# Varying a minibinder against a YafQ family toxin

The starting design is a helical minibinder of 66 residues, set against a bacterial addiction module toxin of the YafQ family.

Target: MLKPVNTKQFEKDFKLSVKRGKNTSKLKRVIVMLVNEEVLAPRYNDHKLSGIFKLRRECHIEPDWLLIYKIEEEVIIFERTGSHSDLFK

Starting design: SSMQRIVLFLVRLFLDPYMARLFAKAIEKRDADEVKRPLREYERSENSDPVIIEAIRKFIRRLEAQ

In silico complex, binder last:
Amino acid sequence: MLKPVNTKQFEKDFKLSVKRGKNTSKLKRVIVMLVNEEVLAPRYNDHKLSGIFKLRRECHIEPDWLLIYKIEEEVIIFERTGSHSDLFK
Amino acid sequence: SSMQRIVLFLVRLFLDPYMARLFAKAIEKRDADEVKRPLREYERSENSDPVIIEAIRKFIRRLEAQ
């Protein structure tokens, strides 16, 4: 089981998701799975990122609802969540 | 303590400040009975989330199995 932490930007991103009426139980469920080191089902499209996001991973809570996180040893850092256009604009 | 960390993370990040403080105090004492009281209040609320409820229940079961 990893040690979970989050960035301040993640908190802002989450509040925006709530404001937009997203089903945030879906996000919480994925967070629990990742903290427990569970392998995500293929539909989550969990994969490594490259370039400026090197060492980060991305998975899809929904097709256009992303979770960006980083694992360093026993720590998982939740960095960003939101739509592709919000996170990569 | 690993399960304690995830439950503390969830309550602090996702619950309103009052409920988060109640849960954090009880969870840090590692006393199953003290966690059950705010859990009953949370379960009755309009904003309860089944993912958080299940995580807290797993933590309680962990404490009771010690």

All structures and outcomes here are computed predictions, not laboratory measurements.

The binder's helix 1 lays S2, I6, F9, L10, L13 and F14 across the target's N-terminal strand and neighboring helices. A second patch, made of the binder's loop residue D49 and helix 4 residues V51 and I52, meets the target helix bearing S25, K28 and R29.

Each round makes one change to the parent sequence, the best design so far. Only improvements carry forward.

## Round 1: D49G

Q: What happens when the binder's loop aspartate becomes glycine?

A: The modelled interface deteriorates sharply. D49 forms a hydrogen bond with target S25 and a salt bridge with target K28. Glycine has no side chain for either, and the variant cannot be placed reliably on the target.

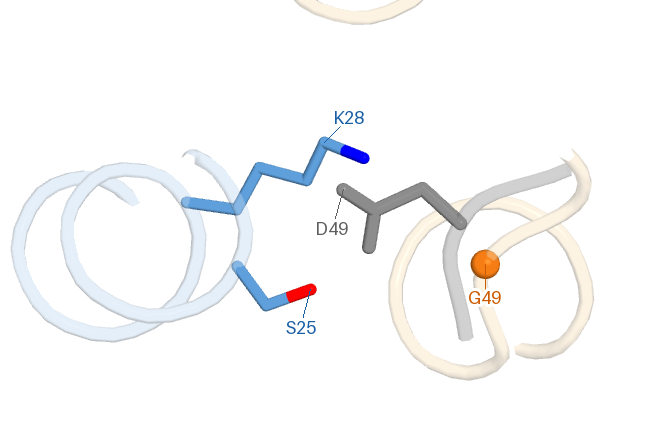
D49G beside target S25 and K28, with the old side chain gray, the new residue orange and target residues blue. These views use one predicted model apiece and draw its polar contacts as dashes; the text counts only contacts that most of the models share.

## Round 2: R5A

Q: How does alanine fare in place of this helix 1 arginine?

A: The variant is predicted to bind worse. Both residues only graze target K3 and P4, so local contacts explain little. Shifts elsewhere may matter: binder L13 trades target N6 and E11 for target F14.

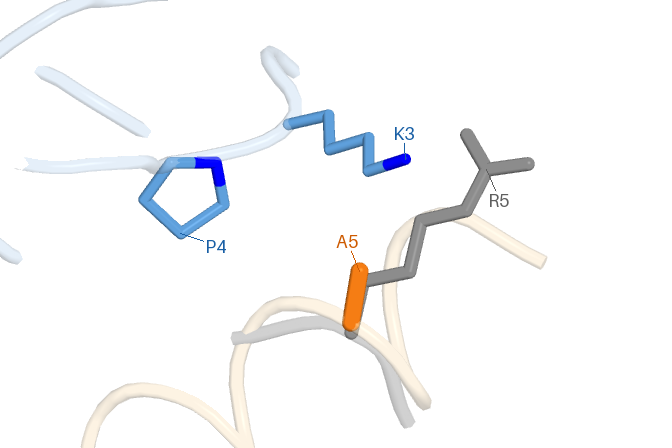
R5A near target K3 and P4.

## Round 3: F9Y

Q: What does adding a hydroxyl to this helix 1 ring do?

A: Predicted binding is much worse. F9 rests against target P4, V5, N6 and F78. Tyrosine gains target I31 and a hydrogen bond to N6 but loses V5. Burying a polar group in this largely nonpolar site may cost more than the bond repays.

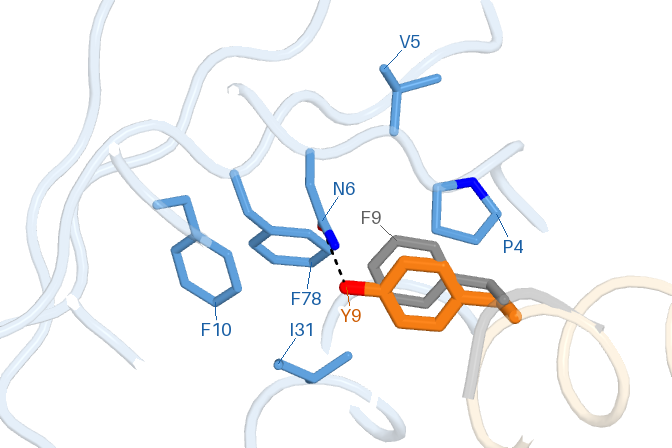
F9Y among target P4, V5, N6, F10, I31 and F78.

## Round 4: V51G

Q: What if this helix 4 valine becomes glycine?

A: The modelled interface suffers badly. Valine nestles against target S25, K28 and R29, whereas glycine only brushes K28. Lost packing is the likely cause, and glycine may also loosen the helix.

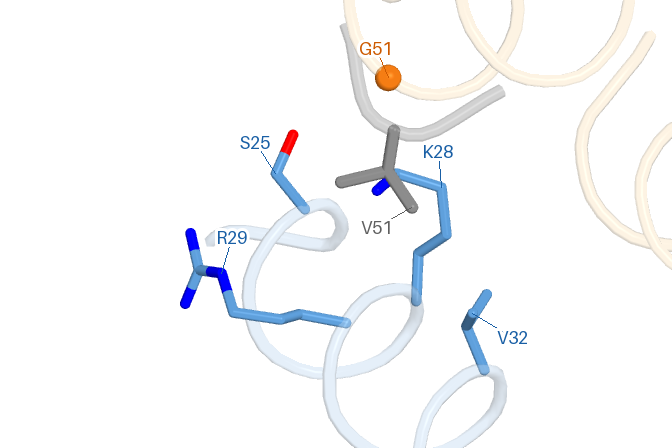
V51G facing target S25, K28, R29 and V32.

## Round 5: D49K

Q: How does reversing the charge in the binder's loop play out?

A: The design is predicted to bind far worse, with no dependable bound arrangement. Lysine would put a positive charge beside target K28, plausibly turning the aspartate's attraction into repulsion.

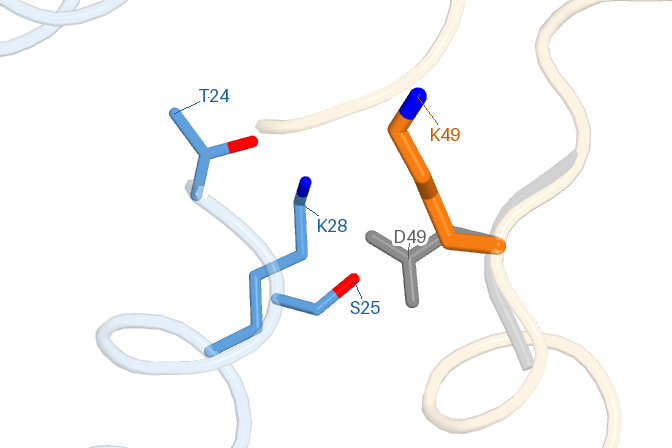
D49K overlaid on the parent's pose, near target T24, S25 and K28.

## Round 6: L10F

Q: What comes of an aromatic ring at position 10 of helix 1?

A: The modelled interface deteriorates greatly. Leucine contacts target V32, and phenylalanine adds target I31, while binder L13 loses target N6. The bulkier ring may disturb how the helix sits.

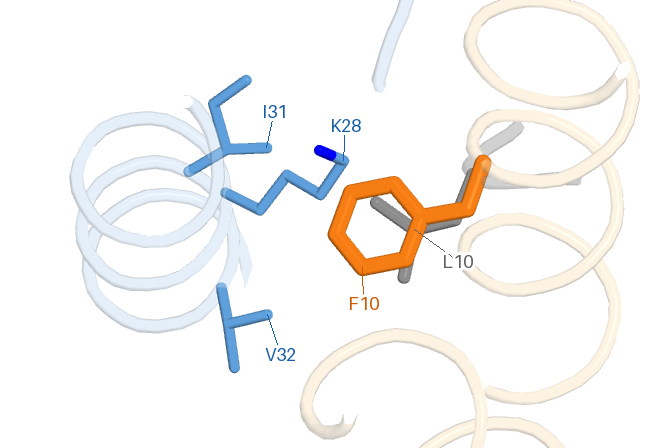
L10F beside target K28, I31 and V32.

## Round 7: D49S

Q: How does serine compare with the loop aspartate?

A: It is predicted to bind much worse. The binder's placement becomes uncertain. Serine can form hydrogen bonds but cannot replace the salt bridge to target K28, and all three substitutions here suggest that the negative charge matters.

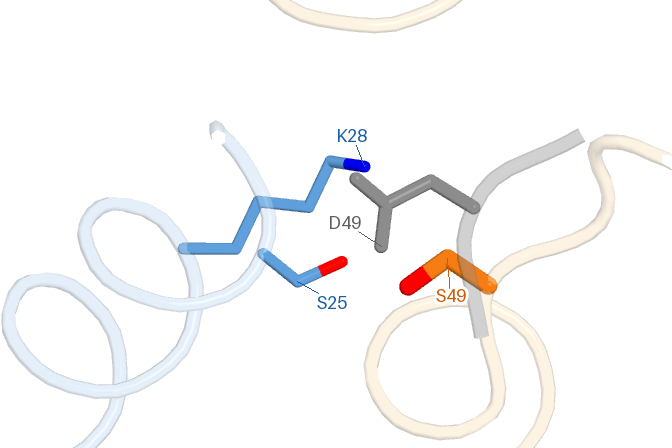
D49S with target S25 and K28.

## Round 8: F9A

Q: What happens with alanine at binder position 9?

A: Predicted binding falls steeply, and no trustworthy pose emerges. A methyl group probably cannot fill the space the ring occupies between target P4, V5, N6 and F78.

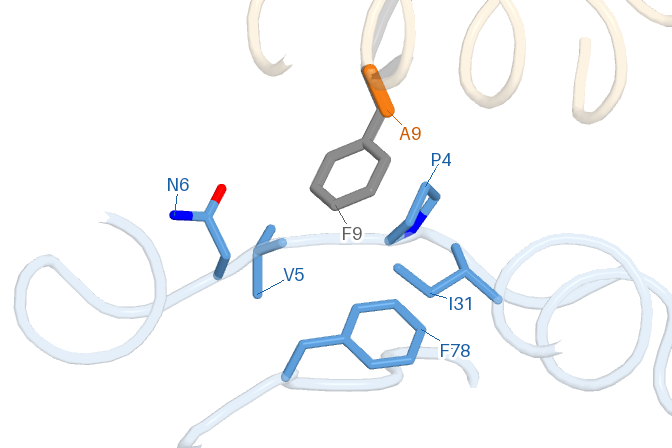
F9A overlaid on the parent's pose, among target P4, V5, N6, I31 and F78.

## Round 9: S2G

Q: What does glycine do near the start of helix 1?

A: The modelled interface improves, and S2G joins the parent sequence. Serine lies against target M1, which glycine hardly reaches. Reduced contact does not explain the gain, though a more flexible helix end might help.

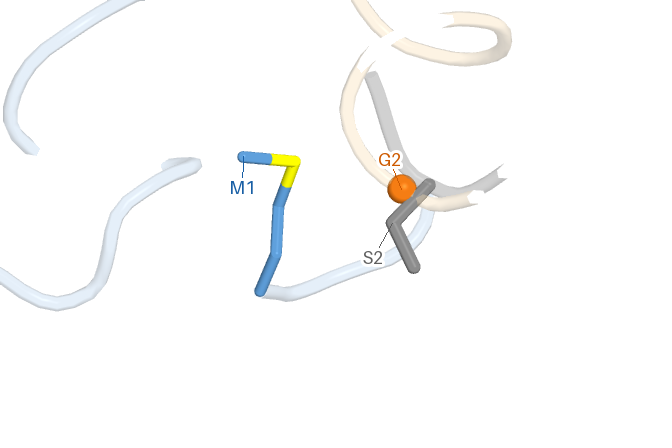
S2G next to target M1.

## Round 10: I56V

Q: What if this helix 4 isoleucine is shortened to valine?

A: Predicted binding is essentially unchanged, so the parent sequence keeps I56. Neither residue has lasting contact with the target, which fits the neutral result.

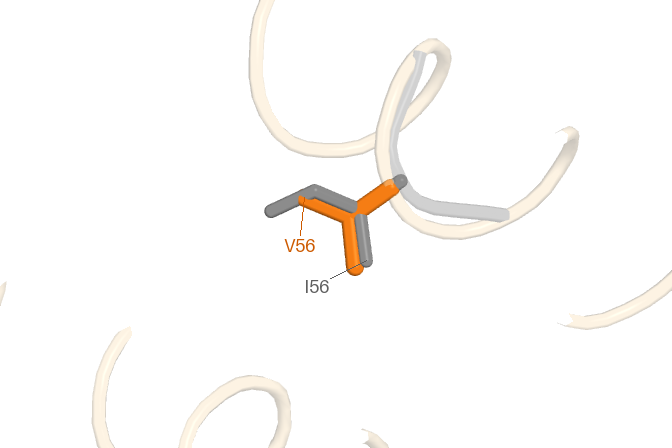
I56V, with no target residue close enough to draw.

## Round 11: R62E

Q: What follows from a charge reversal farther along helix 4?

A: The modelled interface deteriorates severely. Neither side chain consistently touches the target, although binder I6 loses target V32. The contacts leave this unexplained; an effect on the binder's own fold is possible.

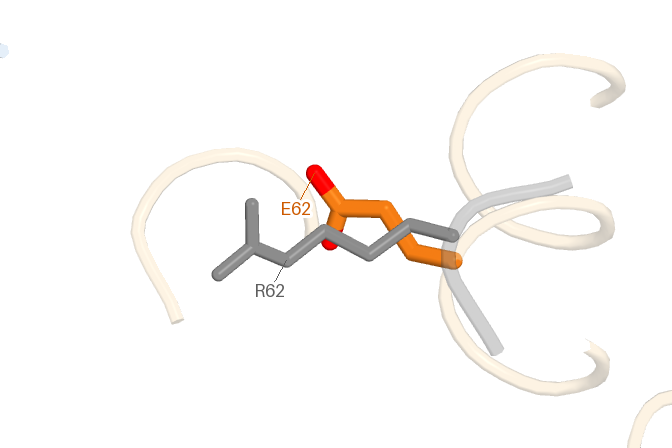
R62E, with no target residue within drawing range.

## Round 12: G2I

Q: How does isoleucine fare at binder position 2?

A: The variant is predicted to bind far worse. Where glycine skims target M1, isoleucine presses against target M1, L2 and K3. Binder R5 also ends up near the like charge of target K3. With glycine ahead of both serine and isoleucine, this position seems to prefer minimal bulk.

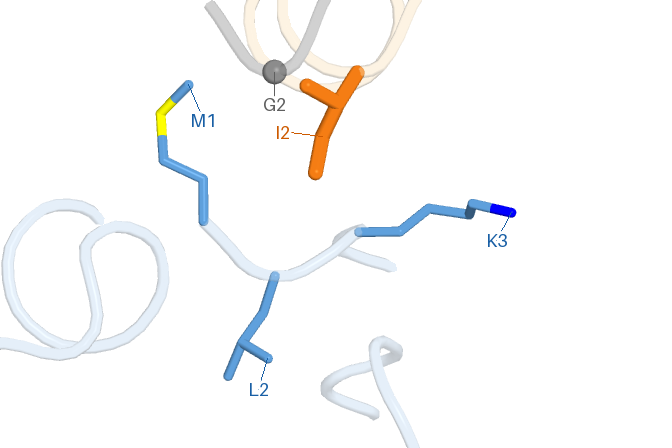
G2I against target M1, L2 and K3.

## Round 13: R5A

Q: What does R5A do now that the parent sequence carries G2?

A: Predicted binding is much worse. In this parent, arginine leans on target K3, while alanine only grazes K3 and P4. Losing that support may explain why the penalty exceeds the one in round 2.

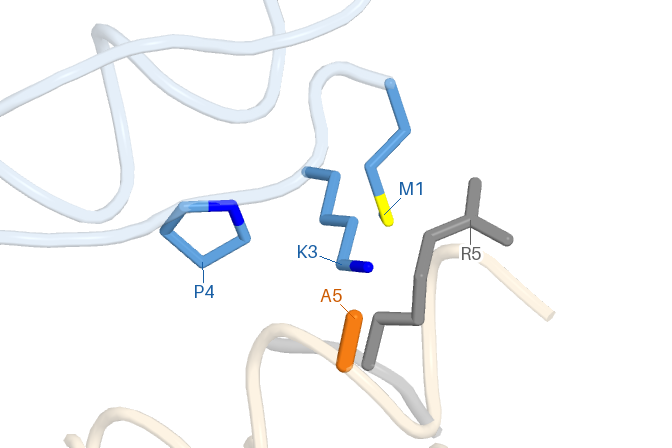
R5A near target M1, K3 and P4.

## Round 14: F9Y

Q: How does tyrosine at binder position 9 behave alongside G2?

A: Again the modelled interface deteriorates sharply. Tyrosine exchanges target V5 for I31 and hydrogen bonds to target N6, as before. The repeat strengthens the inference that this site dislikes the hydroxyl.

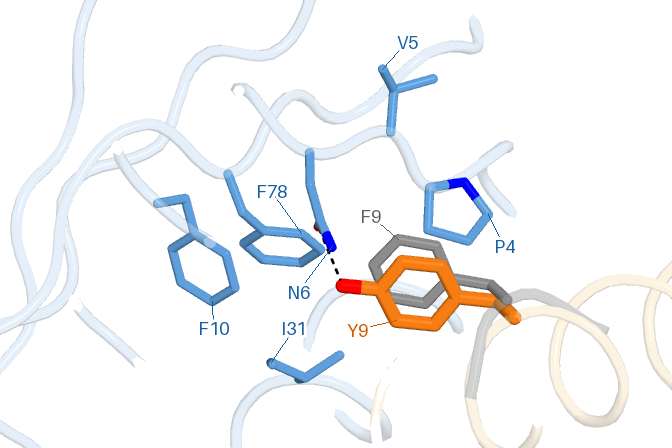
F9Y surrounded by target P4, V5, N6, F10, I31 and F78.

## Round 15: R5F

Q: What if phenylalanine replaces the arginine at binder position 5?

A: The design is predicted to bind worse. The ring keeps contact with target K3, but binder L13 shifts from target N6 and F10 toward target F14. Arginine's long, flexible chain may seat helix 1 better than either replacement.

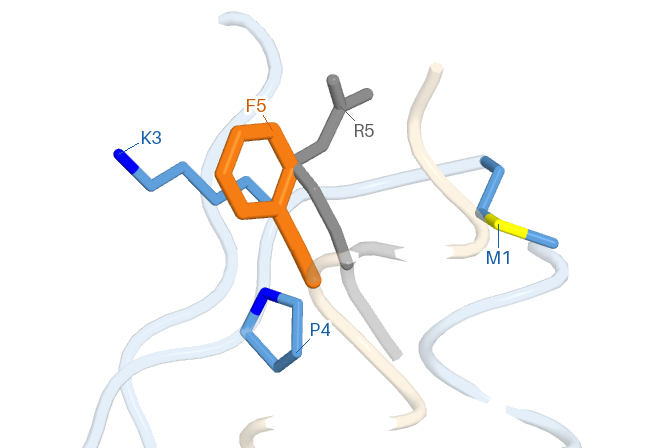
R5F beside target M1, K3 and P4.

## Round 16: I6L

Q: How does leucine compare with its isomer at this helix 1 position?

A: It is predicted to bind better, and I6L enters the parent sequence. Isoleucine touches target V32 and V35, while leucine keeps only V35. The contacts do not account for the gain, but leucine's greater helix propensity could contribute.

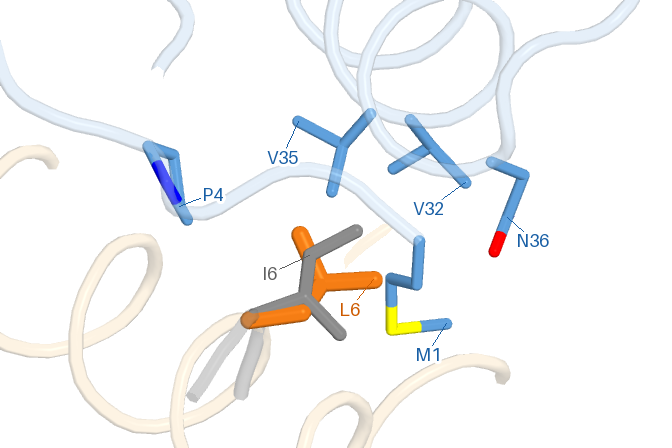
I6L among target M1, P4, V32, V35 and N36.

## Round 17: F9V

Q: What does valine do at binder position 9?

A: The modelled interface deteriorates greatly. Of the ring's target partners, valine retains only P4, and binder D49 loses its hydrogen bond to target S25. A nonpolar side chain apparently also needs reach here.

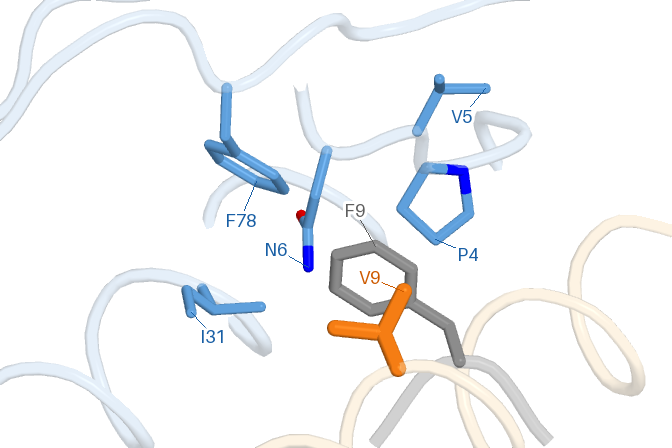
F9V with target P4, V5, N6, I31 and F78.

## The resulting design: S2G and I6L

The best variant carries S2G and I6L. It is predicted to bind far better than the start, with a confidently modelled interface.

Final design: SGMQRLVLFLVRLFLDPYMARLFAKAIEKRDADEVKRPLREYERSENSDPVIIEAIRKFIRRLEAQ

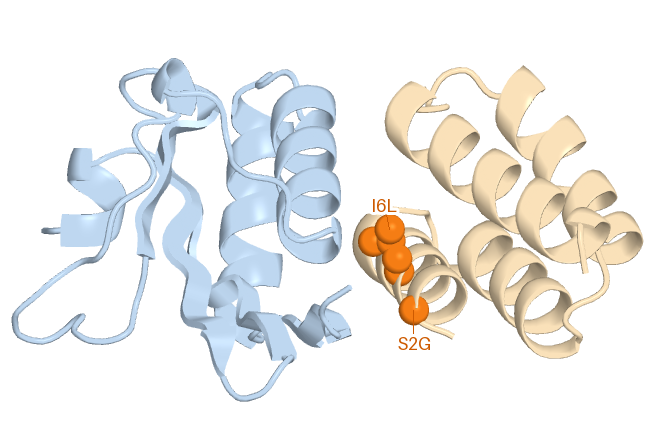
The whole final complex, with the target pale blue, the binder pale orange and the S2G and I6L changes as orange spheres.

## What this target wants

The predictions favor a nonpolar face on helix 1, anchored by binder F9 against target P4, V5, N6 and F78. Tyrosine, valine and alanine all fall far short there. Binder L13 covers target N6, F10 and E11, and binder F14 covers target F14, K28 and I31, though neither position is varied here.

At the second patch, they favor a negative charge on binder D49, paired with target K28 and hydrogen bonded to target S25, with nonpolar packing from binder V51 and I52.

Elsewhere on the binder, they favor glycine at 2, leucine at 6 and 10, and arginine at 5 and 62. They argue against bulk at 2, a ring at 10, glycine at 51 and a charge reversal at 62, even though that position has no steady target contact. Extra contacts alone are a poor guide: both retained changes reduce their own residue's contact with the target.